Side-chain swaps in a minibinder for a NusA-like factor

The target is the NusA-like transcription termination signal-binding factor from Candidatus Thermoplasmatota.

Target sequence: MLNLVKRTITEEDLTYINYFETLFGSEVLSFHKDPERNLIVYVLKPGEARRIVLFRKKLLDKLKRLLKKNVLLLEYNPDLEQFILNIFFQIKVKKVSIENGKNGYRITVYVDPLQKGKAIGRDARNIKLAKEILSAYHNVESLVIV

Starting binder: GFRRFLNITEEEFWALKRQFSAVIREARREIRAAGSEAEKEAIRARAAERFREIAAARGRSPEFADFLFEFYFKVGRLQ

Computed backbone of the complex, before any changes:
């Protein structure tokens, strides 16, 4: 379903973005929220999420406490298939199919049948968030879990 | 108020942010190499001018650029 209402950036969003960049010295490429899960997602340059988790974990934990939010770090990748795999890192992805549709990519992510529910998420929250993240970088017509 | 200066779409904001981030990275590099406070002040002034140029190219006022420079990107606090 298309969201025809364009959202404006809020002062709160700028605070979350600026605080992260000041604290870690890392550029935030995009920023996404899932209020239902009290979740903030920062998409970072390749290697930056790994660096923070490996060498700055205590500081990341401090950020989570300060924001009172769950925080997810994802890495952008110029290879679309790899970026999709980064987004679905908790799922055993069998295959990714990427086709050109009229209004953008038609993406199918093939997963273990036992993990299909996890990949879609409650009320389709996970797949909606994944599509939002991909759409910040590409024209995405559809994203489907099979 | 705040809405007057930051009433922009997410799409426009992220496009502007990519350009502003490049300005900030360069300013930080220059300040690290600066030998005096006068040089740092000049670097900050050039960065502020770059923000204004970027904003103007998108039809935004110099006051908009100055607000982002000082209050959200905190470039004026570069040491």
């Amino acid at each position: 379903m298309l969201n025809l209402v364009k959202r404006t950036i809020t002062e709160e969003d700028l605070t979350y973005i600026n605080y992260f960049e000041t604290l870690f010295g890392s550029e935030v490429l995009s920023f996404h929220k899932d209020p239902e899960r009290n979740l903030i997602v920062y998409v970072l340059k390749p290697g930056e999420a790994r660096r923070i988790v490996l060498f700055r974990k205590k500081l990341l934990d401090k950020l989570k406490r300060l924001l009172k939010k769950n925080v997810l770090l994802l890495e952008y990748n110029p290879d679309l298939e790899q970026f999709i795999l980064n987004i679905f890192f908790q799922i055993k992805v069998k295959k990714v199919s990427i086709e050109n549709g009229k209004n953008g990519y038609r993406i199918t992510v093939y997963v273990d049948p036992l993990q299909k529910g996890k990949a879609i998420g409650r009320d389709a929250r996970n797949i909606k968030l994944a599509k939002e993240i991909l759409s910040a970088y590409h024209n995405v017509e559809s994203l489907v879990i099979v | 108020g705040f809405r007057r200066f930051l009433n922009i779409t997410e799409e426009e904001f992220w496009a502007l942010k990519r350009q502003f981030s490049a300005v900030i990275r360069e300013a930080r590099r220059e300040i690290r190499a600066a030998g005096s406070e006068a040089e740092k002040e000049a670097i900050r002034a050039r960065a502020a001018e770059r923000f204004r140029e970027i904003a103007a190219a998108r039809g935004r006022s110099p006051e908009f650029a100055d607000f982002l420079f000082e209050f959200y990107f905190k470039v004026g606090r570069l040491q």

Every structure and outcome here is a model's prediction, not an experimental measurement.

1. Following F2L, F13L and S21E in the binder, the complex shows impaired predicted binding. Neither the starting design nor this variant settles into a reliable position on the target, so contacts cannot explain the difference. The starting design remains the parent.

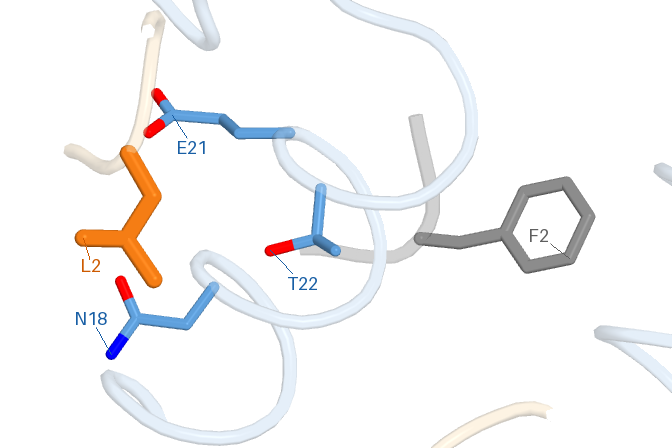
F2L near target N18, E21 and T22, with the parent overlaid on the variant's pose (old side chain gray, new orange, target residues blue). Dashes in these pictures mark polar contacts in a single prediction; only those that persist from model to model count as bonds in the text.

2. A15P and F67Y on the target: a probable large improvement. The binder now docks convincingly. Its P15, in helix 1, makes no lasting target contact, and Y67, in helix 3, only grazes target E11. Such sparse contacts leave the gain unexplained, and neither swap can take sole credit. Both carry forward in the new parent.

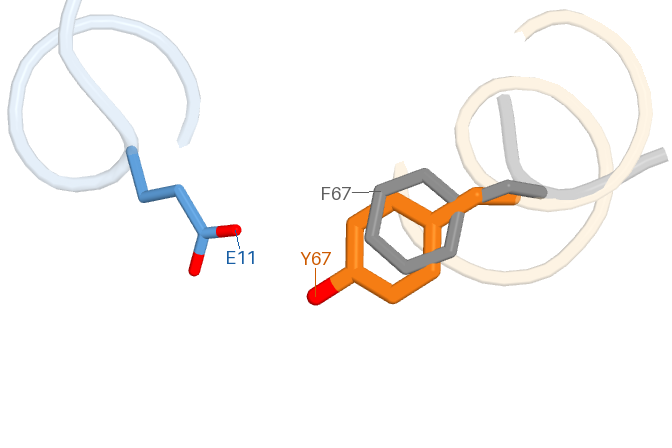
F67Y beside target E11.

3. When R28Y and K40R are introduced, the complex is predicted to be much weaker. Binder position 28, in helix 1, gains packing against target T22, while position 40, in helix 2, stays out of contact. Binder Y72 picks up target N18, but binder R77 loses its hydrogen bond to N18 and its salt bridge with target E21. That polar loss may outweigh the new packing. The parent stays.

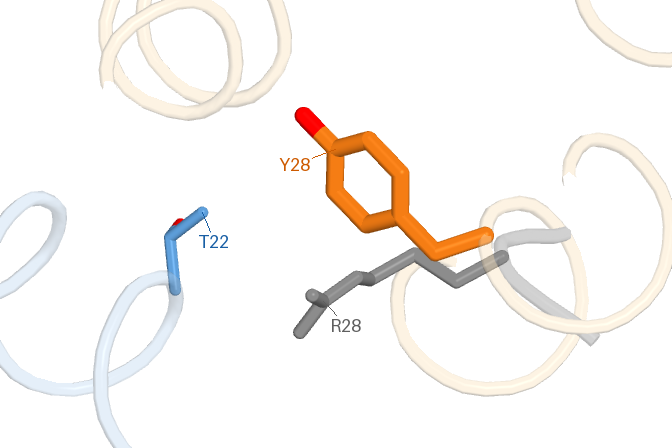
R28Y beside target T22, with the parent overlaid on the variant's pose.

4. From what the model says, L6T, E10P, K17R and Y72H together likely diminish binding sharply. Binder P10 loses the backbone hydrogen bond that E10 makes with target R7, plausibly because proline has no amide hydrogen. The smaller T6 and H72 give up packing on target E11 and L14, respectively, while R17 preserves the lysine's contacts. All four swaps are dropped.

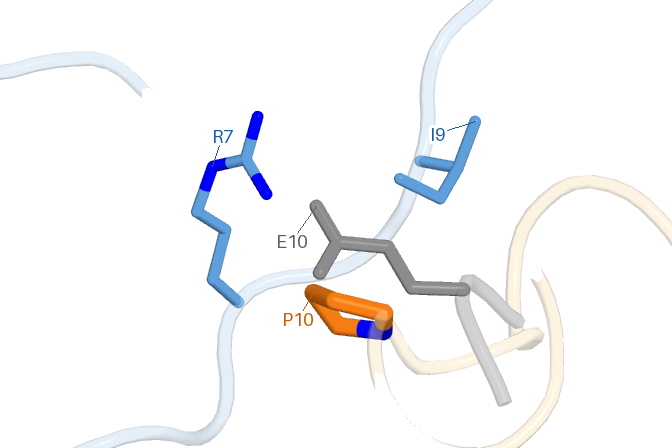
E10P beside target R7 and I9.

5. On the matter of L6M, T9R, E11Q and Y67W, predicted binding suffers badly. The variant has no dependable pose. In the parent, binder L6 and Y67 both reach target E11, and binder T9 skims the target's K6–I9 loop. Larger side chains may fit poorly here, but no single swap can be blamed. The parent is kept.

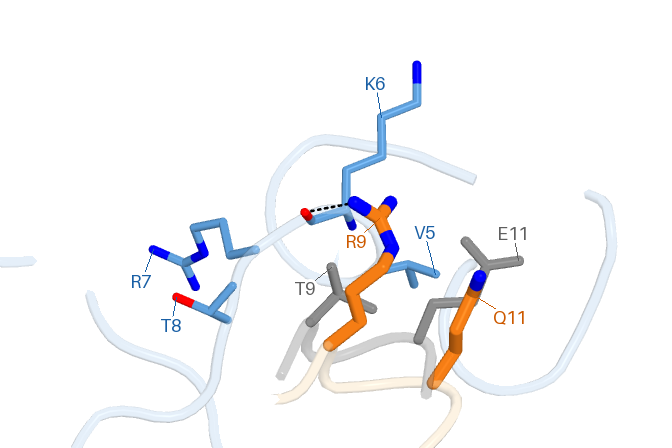
T9R and E11Q near target V5, K6, R7 and T8.

6. Following I8A, E10L and R25K, the modelled complex shows greatly impaired binding, and its placement becomes uncertain. In the parent, binder I8 and E10 form backbone hydrogen bonds with target I9 and R7, and binder R25 pairs with target E27. Alanine and leucine could still make those bonds, so their side chains may matter for positioning the backbone. Nothing carries forward.

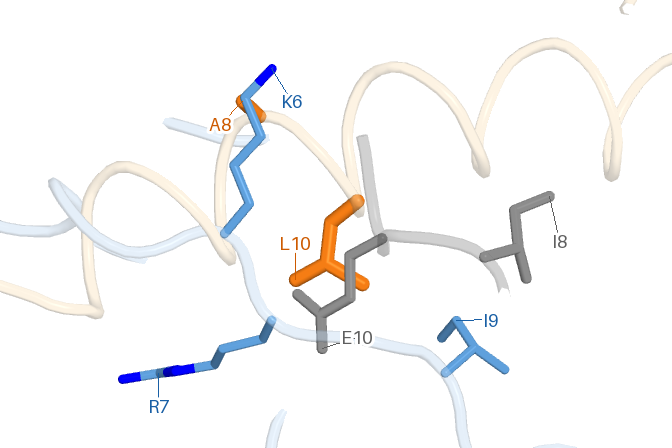
E10L and I8A near target K6, R7 and I9, with the variant overlaid on the parent's pose.

7. I8M and T9Q on the target: a probable large impairment. Binder M8 retains the backbone bond to target I9, and Q9, like the threonine, only brushes the target loop. Farther away, binder R3 loses its packing and salt bridge with target E11. Replacing two beta-branched residues may loosen this binder loop. The parent is unchanged.

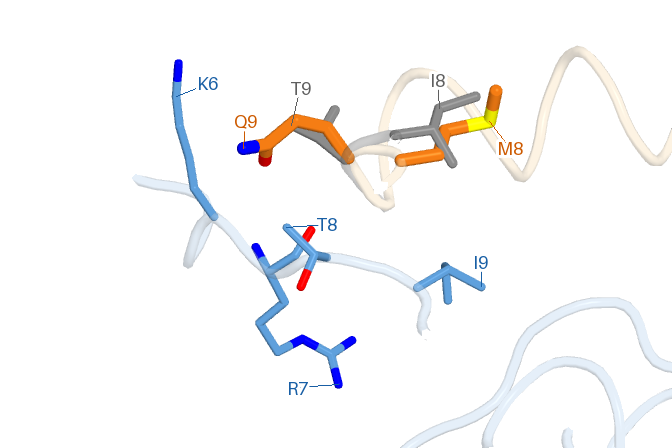
I8M and T9Q beside target K6, R7, T8 and I9.

8. When T9Y and K17R are introduced, the computed complex is far weaker. Binder Y9 packs against target K6 and T8, and R17 keeps the salt bridge to target E21 and the hydrogen bond to target V28's backbone. However, the binder shifts, pulling W14 off target V28 and L29, and Y72 off target L14. The added ring may be bought at the cost of nonpolar contacts elsewhere. Both swaps are discarded.

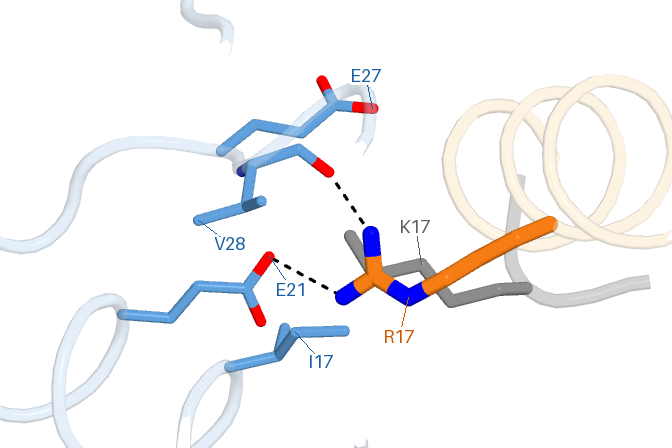
K17R among target I17, E21, E27 and V28.

9. From what the model says, N7V, F13T and R25K likely diminish binding greatly, leaving no trustworthy pose. The parent's N7 only grazes target T8, but its F13, in helix 1, rests on target I9 and L14. A small, polar threonine would cover that nonpolar patch poorly, a plausible but unisolated cause. The parent stands.

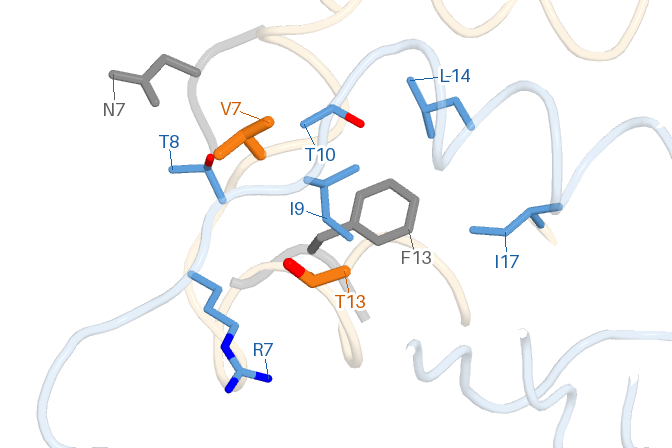
F13T and N7V near target R7–T10, L14 and I17, with the variant overlaid on the parent's pose.

10. On the matter of S21R alone, predicted binding suffers. The binder's serine, in helix 1, scarcely reaches target E27. Arginine packs against it, hydrogen-bonds to target G25's backbone and forms a salt bridge with target E21. Yet binder R77 loses both E21 and target N18. The two arginines may compete for one glutamate, so a new salt bridge need not be a net gain. Serine stays.

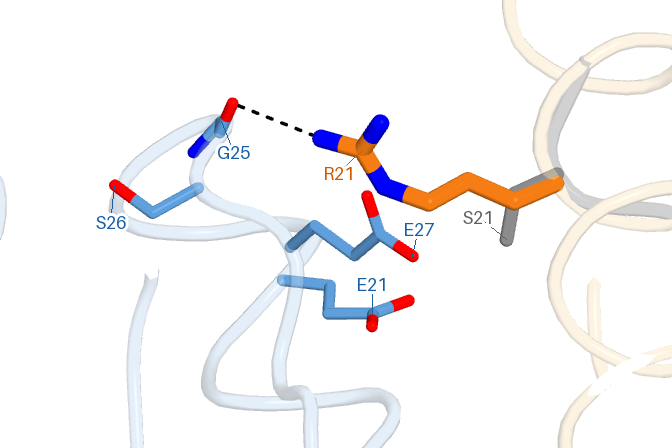
S21R among target E21, G25, S26 and E27, with the parent overlaid on the variant's pose.

11. Following S21M and R77F, the complex shows severely impaired predicted binding and no reliable docking. Phenylalanine in the binder's terminal loop cannot reproduce R77's polar bonds to target N18 and E21, which this parent may depend on. Methionine, replacing a lightly touching serine, could also contribute. Neither is kept.

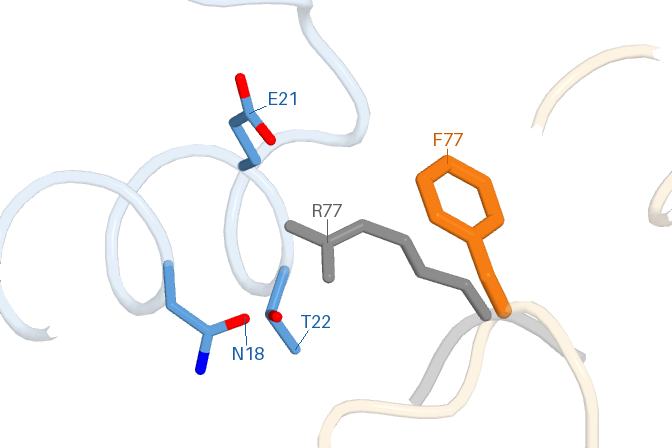
R77F near target N18, E21 and T22, with the variant overlaid on the parent's pose.

12. N7F, Y72R and V75L on the target: a probable steep impairment. Binder F7 gains packing on target T8, and L75 on target Y19 and T22. Binder R72 leaves target L14 to bond with target N18 and E21, the very partners binder R77 now loses. Again an added arginine seems merely to displace another. The parent holds.

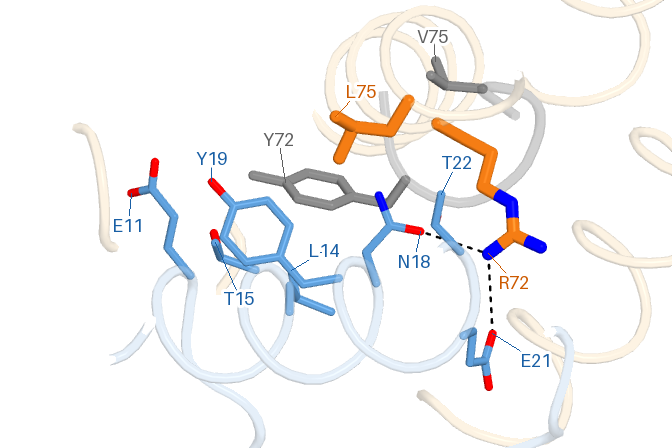
Y72R and V75L near target E11, L14, T15, N18, Y19, E21 and T22.

13. When K17H, R28Y and L68M are introduced, the complex is predicted to be tighter. Binder H17 trades the lysine's salt bridge and V28 backbone contact for a hydrogen bond to target E21 and packing on E21 and target I17. Binder M68, in helix 3, packs on target L14, which leucine only grazes, and Y28 has no stable contact. Binder F13 and F71 gain packing too, though W14 loses target V28–S30. Better coverage of the target's helix may explain the gain. All three swaps enter the parent, including R28Y, which fares poorly in variant 3's combination.

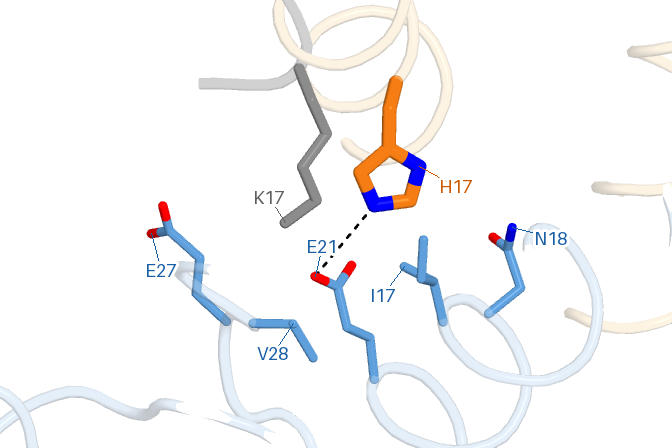
K17H among target I17, N18, E21, E27 and V28.

14. From what the model says, E11R, R18V and F71M likely diminish binding substantially. Binder R11 gains just a glancing contact with target L4, while V18 forfeits the salt bridge to target E27. In helix 3, M71 reaches target E11 and L14 but gives up the ring's packing on target T15 and N18. Lost charge pairing and altered packing could both contribute. The parent is retained.

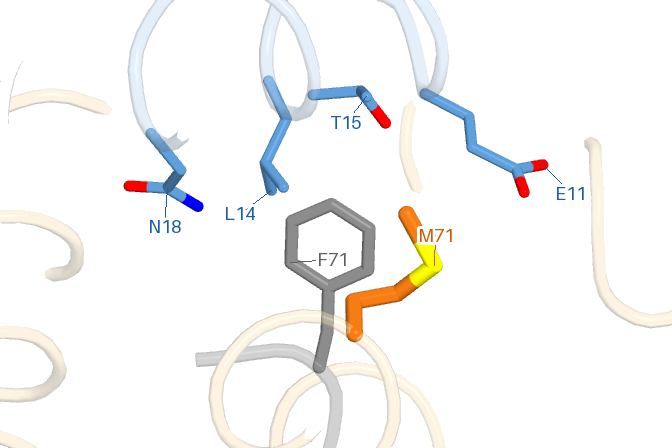
F71M beside target E11, L14, T15 and N18.

15. On the matter of F2E, E10P, Y72H and V75E, computed binding suffers heavily. Binder E2 and E75 replace nonpolar packing, on target E11 and L14 and on target N18 and Y19 respectively, with faint contacts. Binder H72 loosens from N18, and P10 loses both the backbone bond and the salt bridge to target R7. Every swapped site loses contact, which plausibly accounts for the result. All are dropped.

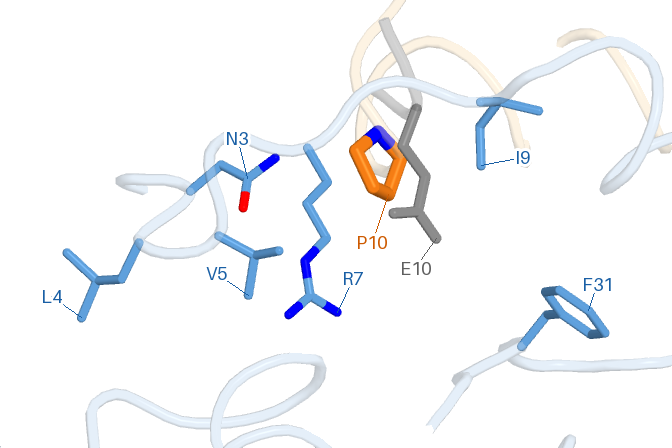
E10P near target N3, L4, V5, R7, I9 and F31.

16. Following F13Y, K40R, V75P and R77L, the complex shows improved predicted binding. Binder Y13 preserves the ring's packing on target I9, L14 and I17, and R40 stays clear of the target. Binder P75 releases target N18 and Y19, but L77 settles on Y19 and target T22. Unlike in variant 11, this parent's R77 has no steady contact, so replacing it may cost little. Binder R18 and S21 also gain hydrogen bonds, to target L29's backbone and E21. The four swaps carry forward together.

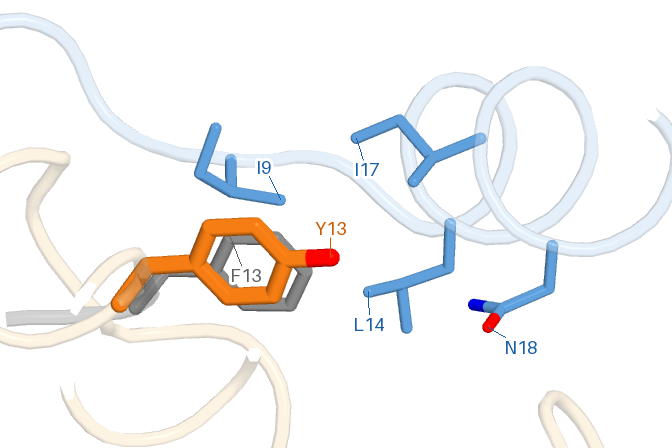
F13Y beside target I9, L14, I17 and N18.

17. F20W on the target: a probable improvement. Neither ring at this site in binder helix 1 makes lasting target contact, and binder R18 even loses its salt bridge with target E27. The contacts do not explain the gain; tryptophan may support the binder's own fold. W20 joins the parent.

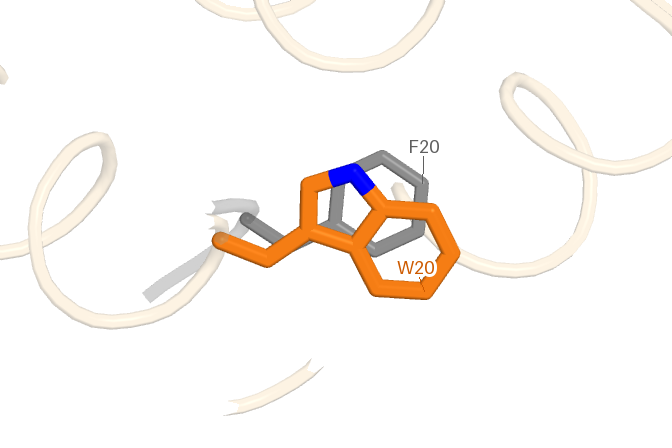
F20W, with no target residue near enough to draw.

18. When I8V, H17N and L78S are introduced, the complex is predicted to be much weaker. Binder V8 keeps the backbone bond to target I9, N17 still hydrogen-bonds to target E21, and S78, like the leucine, just brushes target T22. Binder Y28 loses a hydrogen bond to T22, which seems too little to explain so large a drop. The parent stays.

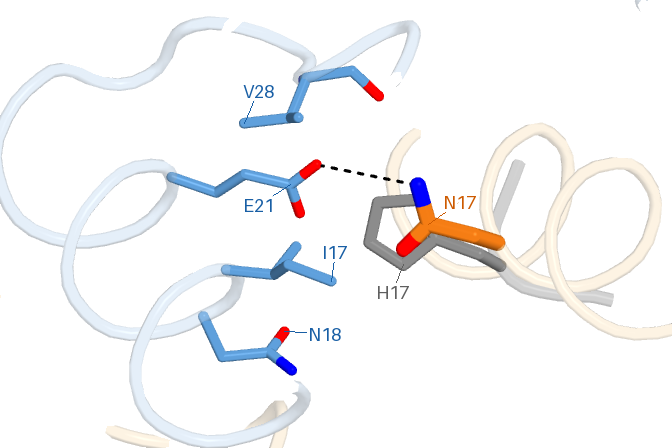
H17N among target I17, N18, E21 and V28.

The best design is variant 17, predicted to bind far better than the start, with a confidently modelled interface. It carries F13Y, A15P, K17H, F20W, R28Y, K40R, F67Y, L68M, V75P and R77L.

Final sequence: GFRRFLNITEEEYWPLHRQWSAVIREAYREIRAAGSEAEREAIRARAAERFREIAAARGRSPEFADYMFEFYFKPGLLQ

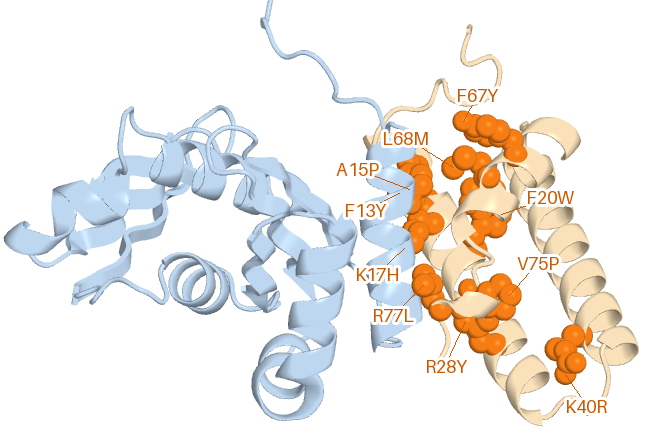
The final complex, with the target pale blue, the binder pale orange and side chains that differ from the start as orange spheres.

The predictions favor a binder that covers target I9, L14 and I17 with large nonpolar or aromatic side chains, here binder L6, Y13, W14, M68 and F71, with W14 also reaching target V28, S30 and F31. Binder I8 and E10 pair backbones with target I9 and R7, while binder E10 and E11 supply negative charges for target R7 and K6. Along the target's helix, rings that can hydrogen-bond suit the polar residues: binder Y67 meets E11, H17 meets E21 and Y28 meets T22. Binder Y72 packs on target N18, and L77 on target Y19 and T22.

The predictions disfavor an arginine at binder position 21, and every variant that alters binder positions 6–10 or 72 fares worse. Proline at 10 and small or charged replacements for packing residues look especially risky. Most of these swaps come in groups, however, so the cautions apply more firmly to the combinations than to any one residue.